# Nanobody substitutions against an SseB N-terminal domain-containing protein

The surface covered by the nanobody was largely helical, with a short stretch of strand and several loops, and it mixed hydrophobic and aromatic side chains with charged ones. It belonged to an SseB protein N-terminal domain-containing protein from Bacillaceae.

Target sequence: MKYTFNLLEKSLIEAMKDNKKIAQFYKTLMNSNLWLVVSSEHGASDILIAEHYVQTMKSAAYRYLPVFSSKYPIEQMLKDEKTVCVSFKDMLPVLNEEIAILLNPDTPLSKLFIPEEIRMLKEDQNYFKQ

Starting nanobody (VHH, 122 residues): QVQLVESGGGSAQPGGSLRLSCAVSGSLFDRYFMGWFRQAPGKQRELVARISSSGSSTNYADSVKGRFTISRDNGWNTVYLQSNSLKPEDSAVYYCNVYELLGGGPRDREYWGQGTQVTVSS

This is the structural model for those sequences.
Amino acid sequence: MKYTFNLLEKSLIEAMKDNKKIAQFYKTLMNSNLWLVVSSEHGASDILIAEHYVQTMKSAAYRYLPVFSSKYPIEQMLKDEKTVCVSFKDMLPVLNEEIAILLNPDTPLSKLFIPEEIRMLKEDQNYFKQ
Amino acid sequence: QVQLVESGGGSAQPGGSLRLSCAVSGSLFDRYFMGWFRQAPGKQRELVARISSSGSSTNYADSVKGRFTISRDNGWNTVYLQSNSLKPEDSAVYYCNVYELLGGGPRDREYWGQGTQVTVSS
Repeated sequence: MKYTFNLLEKSLIEAMKDNKKIAQFYKTLMNSNLWLVVSSEHGASDILIAEHYVQTMKSAAYRYLPVFSSKYPIEQMLKDEKTVCVSFKDMLPVLNEEIAILLNPDTPLSKLFIPEEIRMLKEDQNYFKQ
Repeated sequence: QVQLVESGGGSAQPGGSLRLSCAVSGSLFDRYFMGWFRQAPGKQRELVARISSSGSSTNYADSVKGRFTISRDNGWNTVYLQSNSLKPEDSAVYYCNVYELLGGGPRDREYWGQGTQVTVSS
């Protein structure tokens, strides 16, 4: 099986190895599309993104939205789930102040974005550009 | 080994004040958040306040806005929570938290203190 990392995934891997690459990761993220799992039933915690209700999950500290950098993990683990592809920039305005994002859950490319990190991405992207 | 040590908890009357401190020892990468969570009996742990490593961004739970102030001392690597106008609803164990972005590993790192009790009489 050959899996070729896309631009976002490569930038994350580089940032994990070299903290001078962190700003480039956030810049790439802001220009990336992510895959979301569409809810088959409208749960109380689902949120509306791009005209689809999408699932959220709860941990002890956060409610979070699972997102994926490609369909590959979804196809391996969640074969029958419906998905939607949404730009990261378009997701940000619809998230309330308490929602985190979990990129690529249960994989080596996993990253949690805490709500404060998301708010800073909305408001002051220069913090992440340096 | 990052370690977090809270202090400043205790008892207060309604309308009173307490200042919580969290001393951070060890090395952190240059981008992280420091903050306070609290947990009352039978409730989930909730964010109270958080501040970015540069001090440029703060966030507060709605229940504490206008009453609590988070700040930090860059020279001492300490984060403070000034808790004014205390209410019985503020009674909880308060935990210091550090969330370190991409700190030299495959994922972010998160550190917790042992907790300090705040009790506001009813």

All structures and binding outcomes here were computed predictions, and none was measured in an assay. Numbering ran sequentially along each chain, without an antibody scheme. Each mutant was made from the working design, the best sequence up to that point, and changed one of the nanobody's three binding loops, CDR1 to CDR3.

## 1. Tyr99Val

Tyr99 in CDR3 rested against the target's Ile114. When valine was examined here, predicted binding was diminished. The mutant could not be placed confidently on the target, perhaps because valine was too short to reach the hydrophobic surface that the ring had covered.

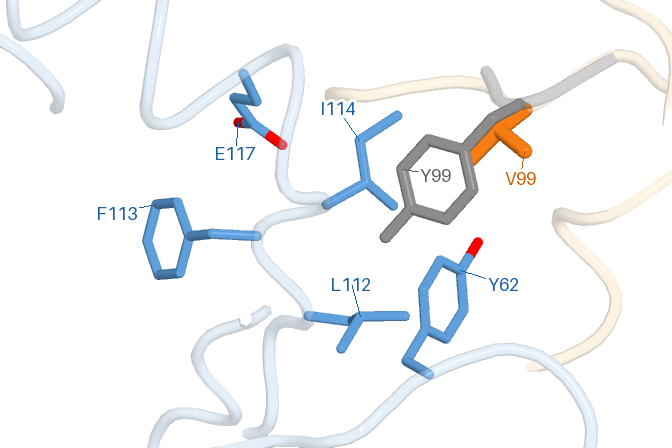
Tyr99Val overlaid on the working design's pose, with the old side chain gray, the new one orange and target residues, including Tyr62, Ile114 and Glu117, blue. Dashes in these pictures mark polar contacts in a single prediction; the description keeps to bonds found in a majority of the models.

## 2. Ser53Gly

Ser53 in CDR2 hydrogen-bonded to the target's Tyr127. I called Ser53Gly a loser for predicted binding. No reliable pose emerged. Glycine removed the hydroxyl and added backbone freedom, which may have loosened the loop.

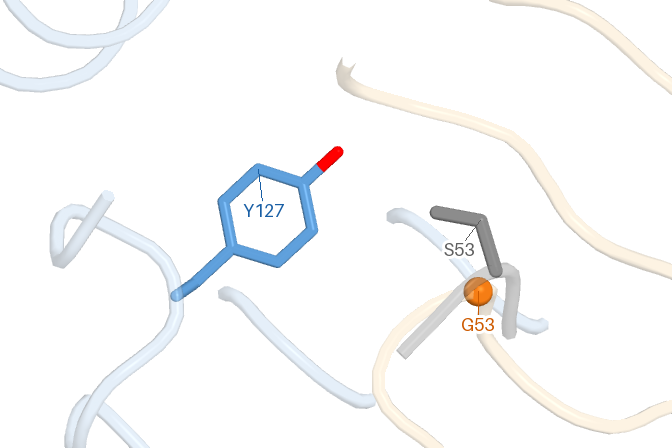
Ser53Gly beside target Tyr127.

## 3. Tyr32Val

Tyr32 in CDR1 only grazed the target's Tyr127. The expected effect of Tyr32Val on affinity was detrimental, and the binding mode became uncertain. So slight a contact did not explain the loss, though the ring may have supported the loop's shape.

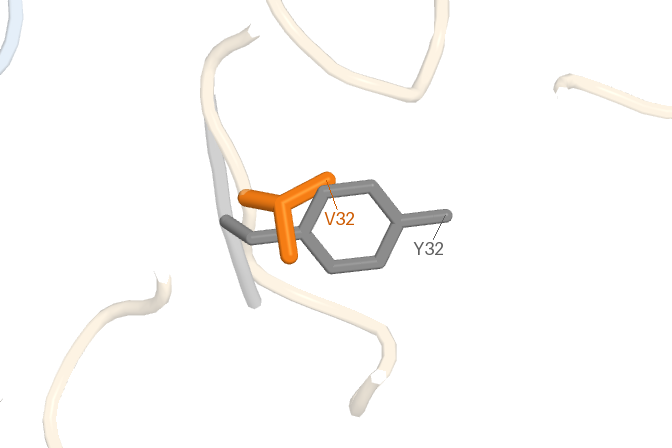
Tyr32Val, with no target residue near enough to draw.

## 4. Asn59Gln

Asn59 in CDR2 hydrogen-bonded to the target's Glu116 and lay against its Arg119. Asn59Gln was predicted to destabilize the complex, and it gave no dependable structure. Glutamine kept the amide but carried it one carbon farther out, possibly too far to fit beside these charged residues.

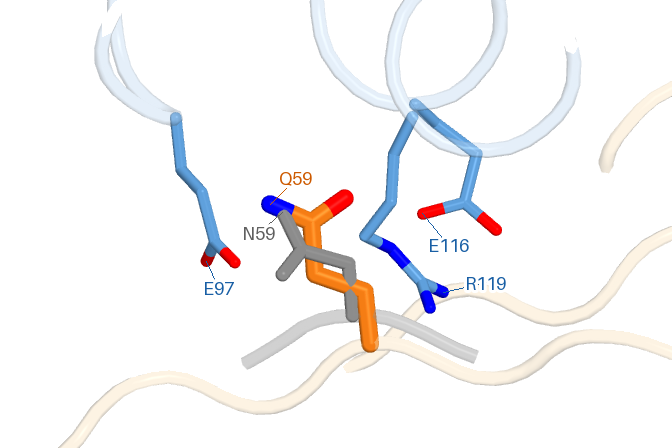
Asn59Gln with target Glu97, Glu116 and Arg119.

## 5. Arg31Asp

Arg31 in CDR1 leaned on the target's Tyr127 and hydrogen-bonded to its backbone. With aspartate here, modelled binding was diminished, and the new contacts could not be established. A carboxylate cannot donate hydrogen bonds as arginine does, so it probably made a poor partner for the target's backbone carbonyls.

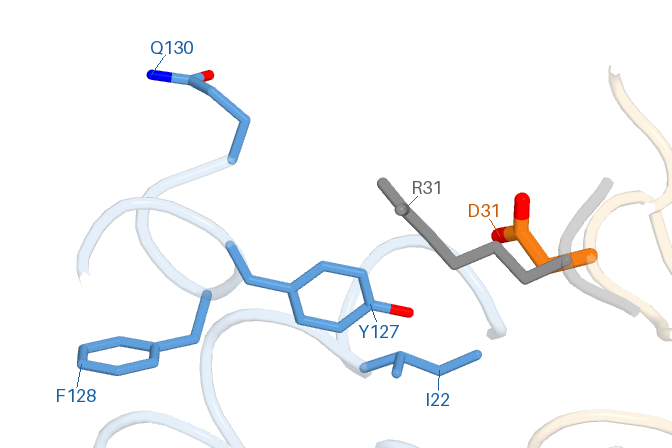
Arg31Asp with target Ile22, Tyr127, Phe128 and Gln130.

## 6. Tyr99Gly

This substitution removed the whole CDR3 side chain that met the target's Ile114. I rated it a loser for computed binding. The nanobody found no convincing placement. Together with the valine mutant, this suggested that the position needed a large side chain to cover Ile114.

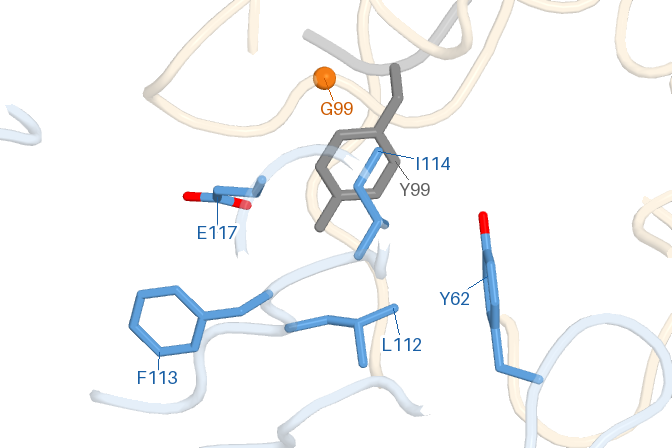
Tyr99Gly with target Tyr62, Leu112, Phe113, Ile114 and Glu117.

## 7. Gly104Val

Gly104 in CDR3 made only glancing contact with the target's Met16. The predicted effect of Gly104Val on affinity was detrimental. The pose was unresolved, but a branched side chain may have crowded the target or hindered a turn that glycine allowed.

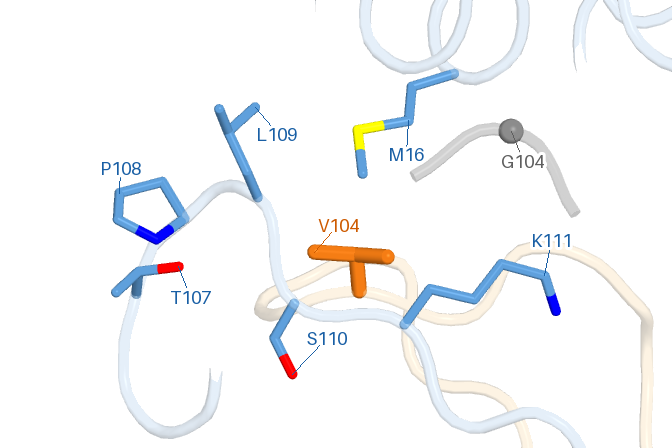
Gly104Val overlaid on the working design's pose, near target Met16 and the stretch from Thr107 to Lys111.

## 8. Ser54Trp

Ser54 in CDR2 sat against the target's Tyr127. Ser54Trp destabilized the modelled complex and left no trustworthy view of the interface. Although tryptophan can stack with tyrosine, its large ring system may not have fitted here.

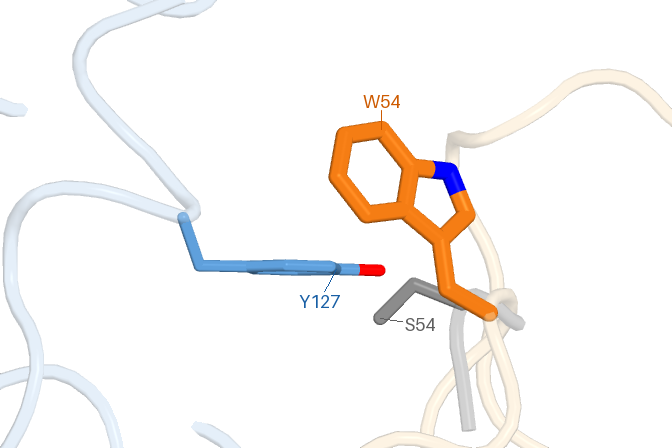
Ser54Trp overlaid on the working design's pose, beside target Tyr127.

## 9. Leu101Tyr

Leu101 in CDR3 pressed against the target's Glu117. Tyrosine was examined in its place, and computed binding was diminished. The bound arrangement was uncertain. Leucine perhaps fitted along the glutamate's carbon chain better than a longer, rigid ring with a polar tip.

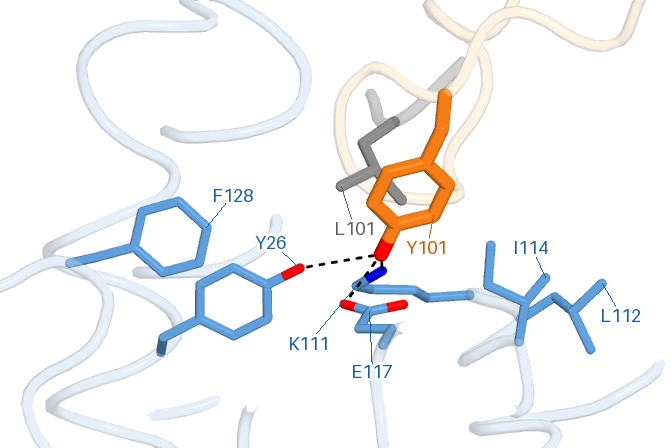
Leu101Tyr among target residues including Tyr26, Ile114, Glu117 and Phe128.

## 10. Arg31Gly

Arg31Gly removed the CDR1 side chain that contacted the target's Tyr127 and bonded to its backbone. On the prediction, I called it a loser for binding. No clear pose was found. Like aspartate, glycine offered no side-chain hydrogen-bond donor, a plausible common cause.

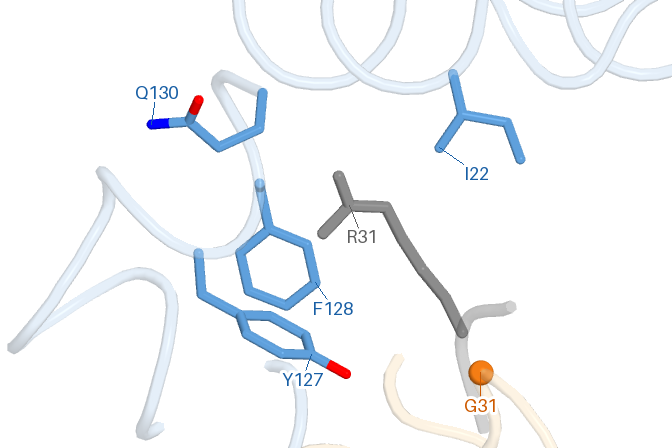
Arg31Gly overlaid on the working design's pose, with target Ile22, Tyr127, Phe128 and Gln130.

## 11. Phe33Met

Phe33 in CDR1 nestled among the target's Ile114, Glu116, Glu117 and Met120. The computed effect of Phe33Met on affinity was detrimental, and the mutant could not be positioned reliably. Methionine was still hydrophobic, so the ring's breadth and rigidity probably mattered on this patch.

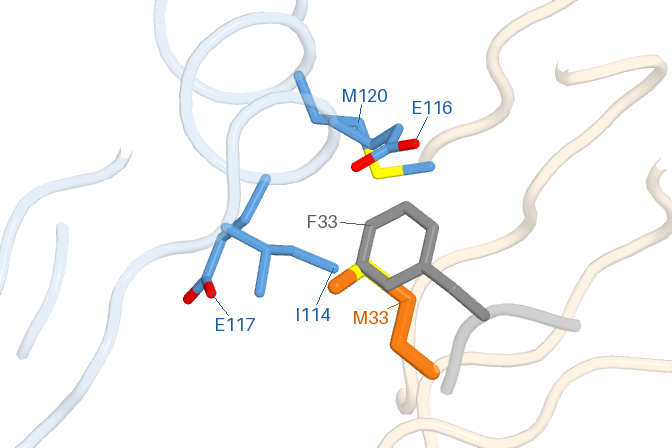
Phe33Met with target Ile114, Glu116, Glu117 and Met120.

## 12. Tyr32Arg

Tyr32Arg put a flexible, charged side chain where the CDR1 tyrosine had brushed the target's Tyr127. It was predicted to destabilize the complex, and no credible contacts could be assigned. As with valine, losing the ring may have disturbed the loop itself. The working design remained the starting sequence.

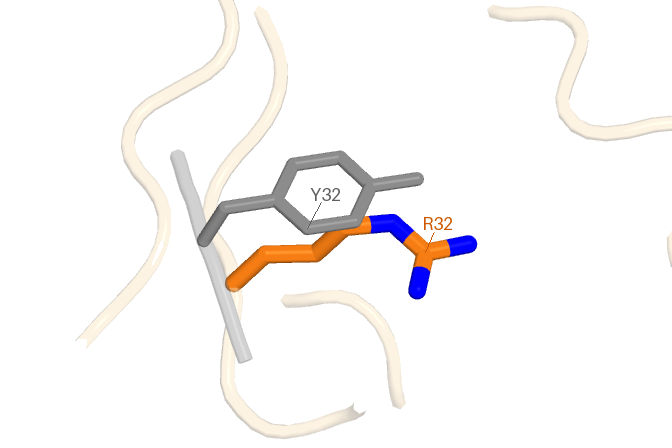
Tyr32Arg, with no target residue within drawing range.

## 13. Phe29Asn

Phe29 in CDR1 lay against the target's Asn19. When asparagine was examined here, predicted binding was enhanced.

Asn29 only skimmed the target's Asn19 and Ile22, but the nanobody's Arg31 gained a hydrogen bond to the backbone of target Phe128. A small polar residue may have suited the polar Asn19 better and let CDR1 settle differently. Phe29Asn entered the working design.

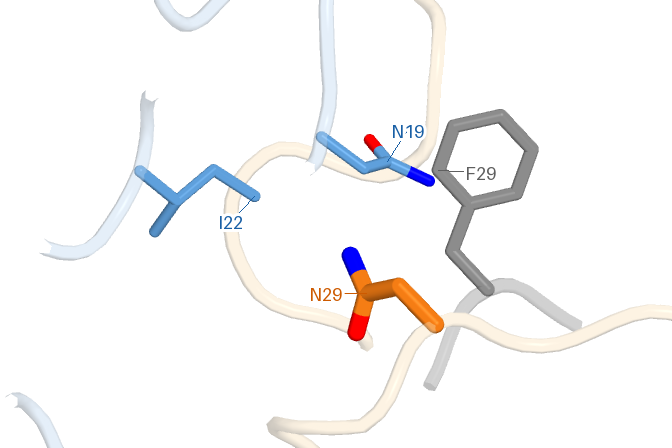
Phe29Asn with target Asn19 and Ile22.

## 14. Leu101Gln

Leu101Gln placed a polar amide where the CDR3 leucine had rested on the target's Glu117. I called it a loser for predicted binding, by a large margin. The mutant had no dependable pose. With tyrosine also disfavored, the site seemed to prefer a compact, nonpolar side chain, and burying an amide without good partners may have been especially costly.

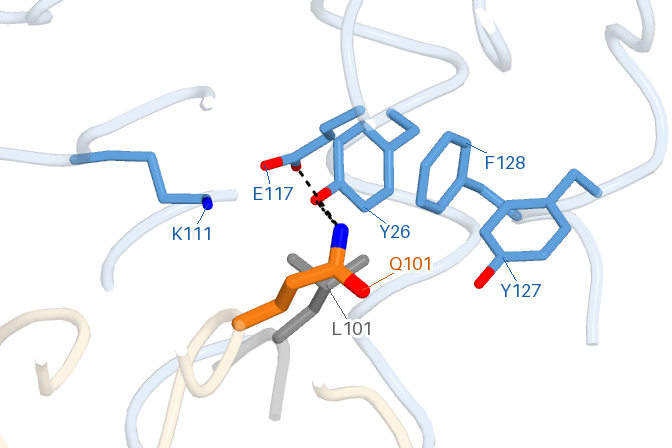
Leu101Gln with target Tyr26, Lys111, Glu117, Tyr127 and Phe128.

## 15. Arg31Asn

In the working design, Arg31 of CDR1 now contacted the target's Ile22 and Tyr127 and hydrogen-bonded to its backbone at Phe128 and Gln130. Arg31Asn was predicted to stabilize the complex.

Asn31 lay against target Phe128 and bonded to the backbone of target Lys129. The nanobody's Phe33 also reached Phe128, while its Ser53 and Ser54 gained backbone hydrogen bonds to target Tyr127. In exchange, the nanobody's Tyr32 lost a backbone bond to Tyr127, its Ser52 lost packing there, and its Ser56 lost a bond to target Asp124.

Unlike aspartate or glycine, asparagine kept a side-chain donor, and its shortness may have drawn the target's C-terminal segment closer. Those two had been tried without Phe29Asn, however, so the comparison was imperfect. Arg31Asn was carried forward.

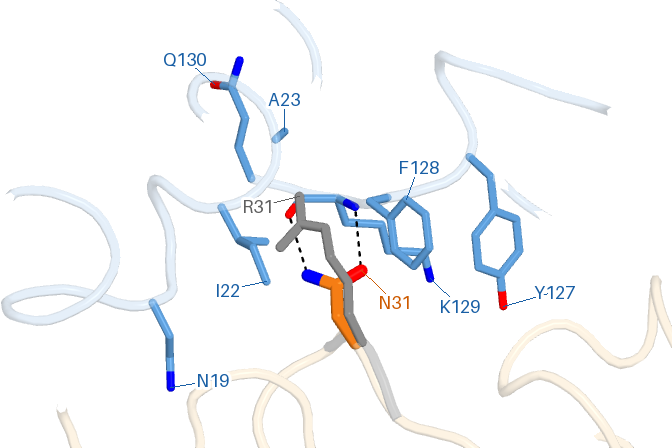
Arg31Asn with target Asn19, Ile22, Ala23 and the stretch from Tyr127 to Gln130.

## 16. Ser52Asp

Ser52 in CDR2 was by now only in marginal contact with the target's Met120 and Tyr127. With aspartate here, modelled binding was enhanced.

Asp52 fitted against both residues and hydrogen-bonded to Tyr127, while the nanobody's Ser53 and Ser54 lost their hydrogen bonds to that tyrosine. One well-placed carboxylate with closer packing apparently outweighed those losses. The substitution was kept.

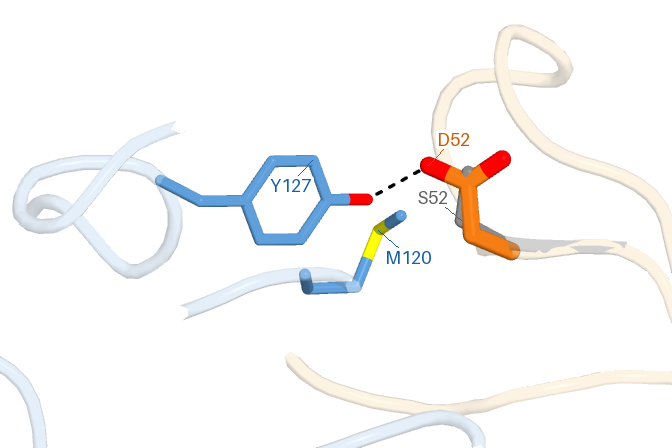
Ser52Asp with target Met120 and Tyr127.

## The resulting design

The best design carried Phe29Asn+Arg31Asn+Ser52Asp. It was predicted to bind far better than the starting nanobody, although confidence in its modelled interface was moderate.

Final sequence: QVQLVESGGGSAQPGGSLRLSCAVSGSLNDNYFMGWFRQAPGKQRELVARIDSSGSSTNYADSVKGRFTISRDNGWNTVYLQSNSLKPEDSAVYYCNVYELLGGGPRDREYWGQGTQVTVSS

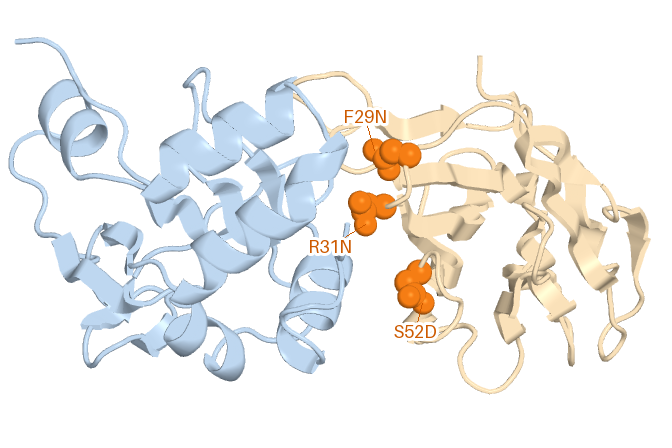
The whole final complex, with the target pale blue, the nanobody pale orange and the side chains that differ from the start as orange spheres.

## What this target wanted from a binder

The predictions favored a hydrophobic center: aromatic Phe33 and Tyr99 over the target's Ile114, with Phe33 extending to Met120, and aliphatic Leu101 against target Glu117 and Phe128. Around it, they favored short polar side chains: Asn29 by target Asn19, Asn31 against target Phe128, and Asp52 bonded to target Tyr127.

Other contacts in the final model were never tested by substitution. The nanobody's Arg50 and Asp108 formed salt bridges with target Glu116 and Lys111, respectively, though Asp108 also lay near the like-charged target Glu117. Its Ser57 and Arg107 bonded to target Arg119 and the Ser110 backbone, while its Leu102 and Pro106 covered target Ala15, Ile22 and Met16.

On the nanobody, the predictions argued against removing the rings at positions 32, 33 and 99, adding bulk at 54 or 104, lengthening Asn59, or placing glycine at 31 or 53 or aspartate at 31. They also disfavored polar-tipped replacements for Leu101, with glutamine bringing a large predicted loss.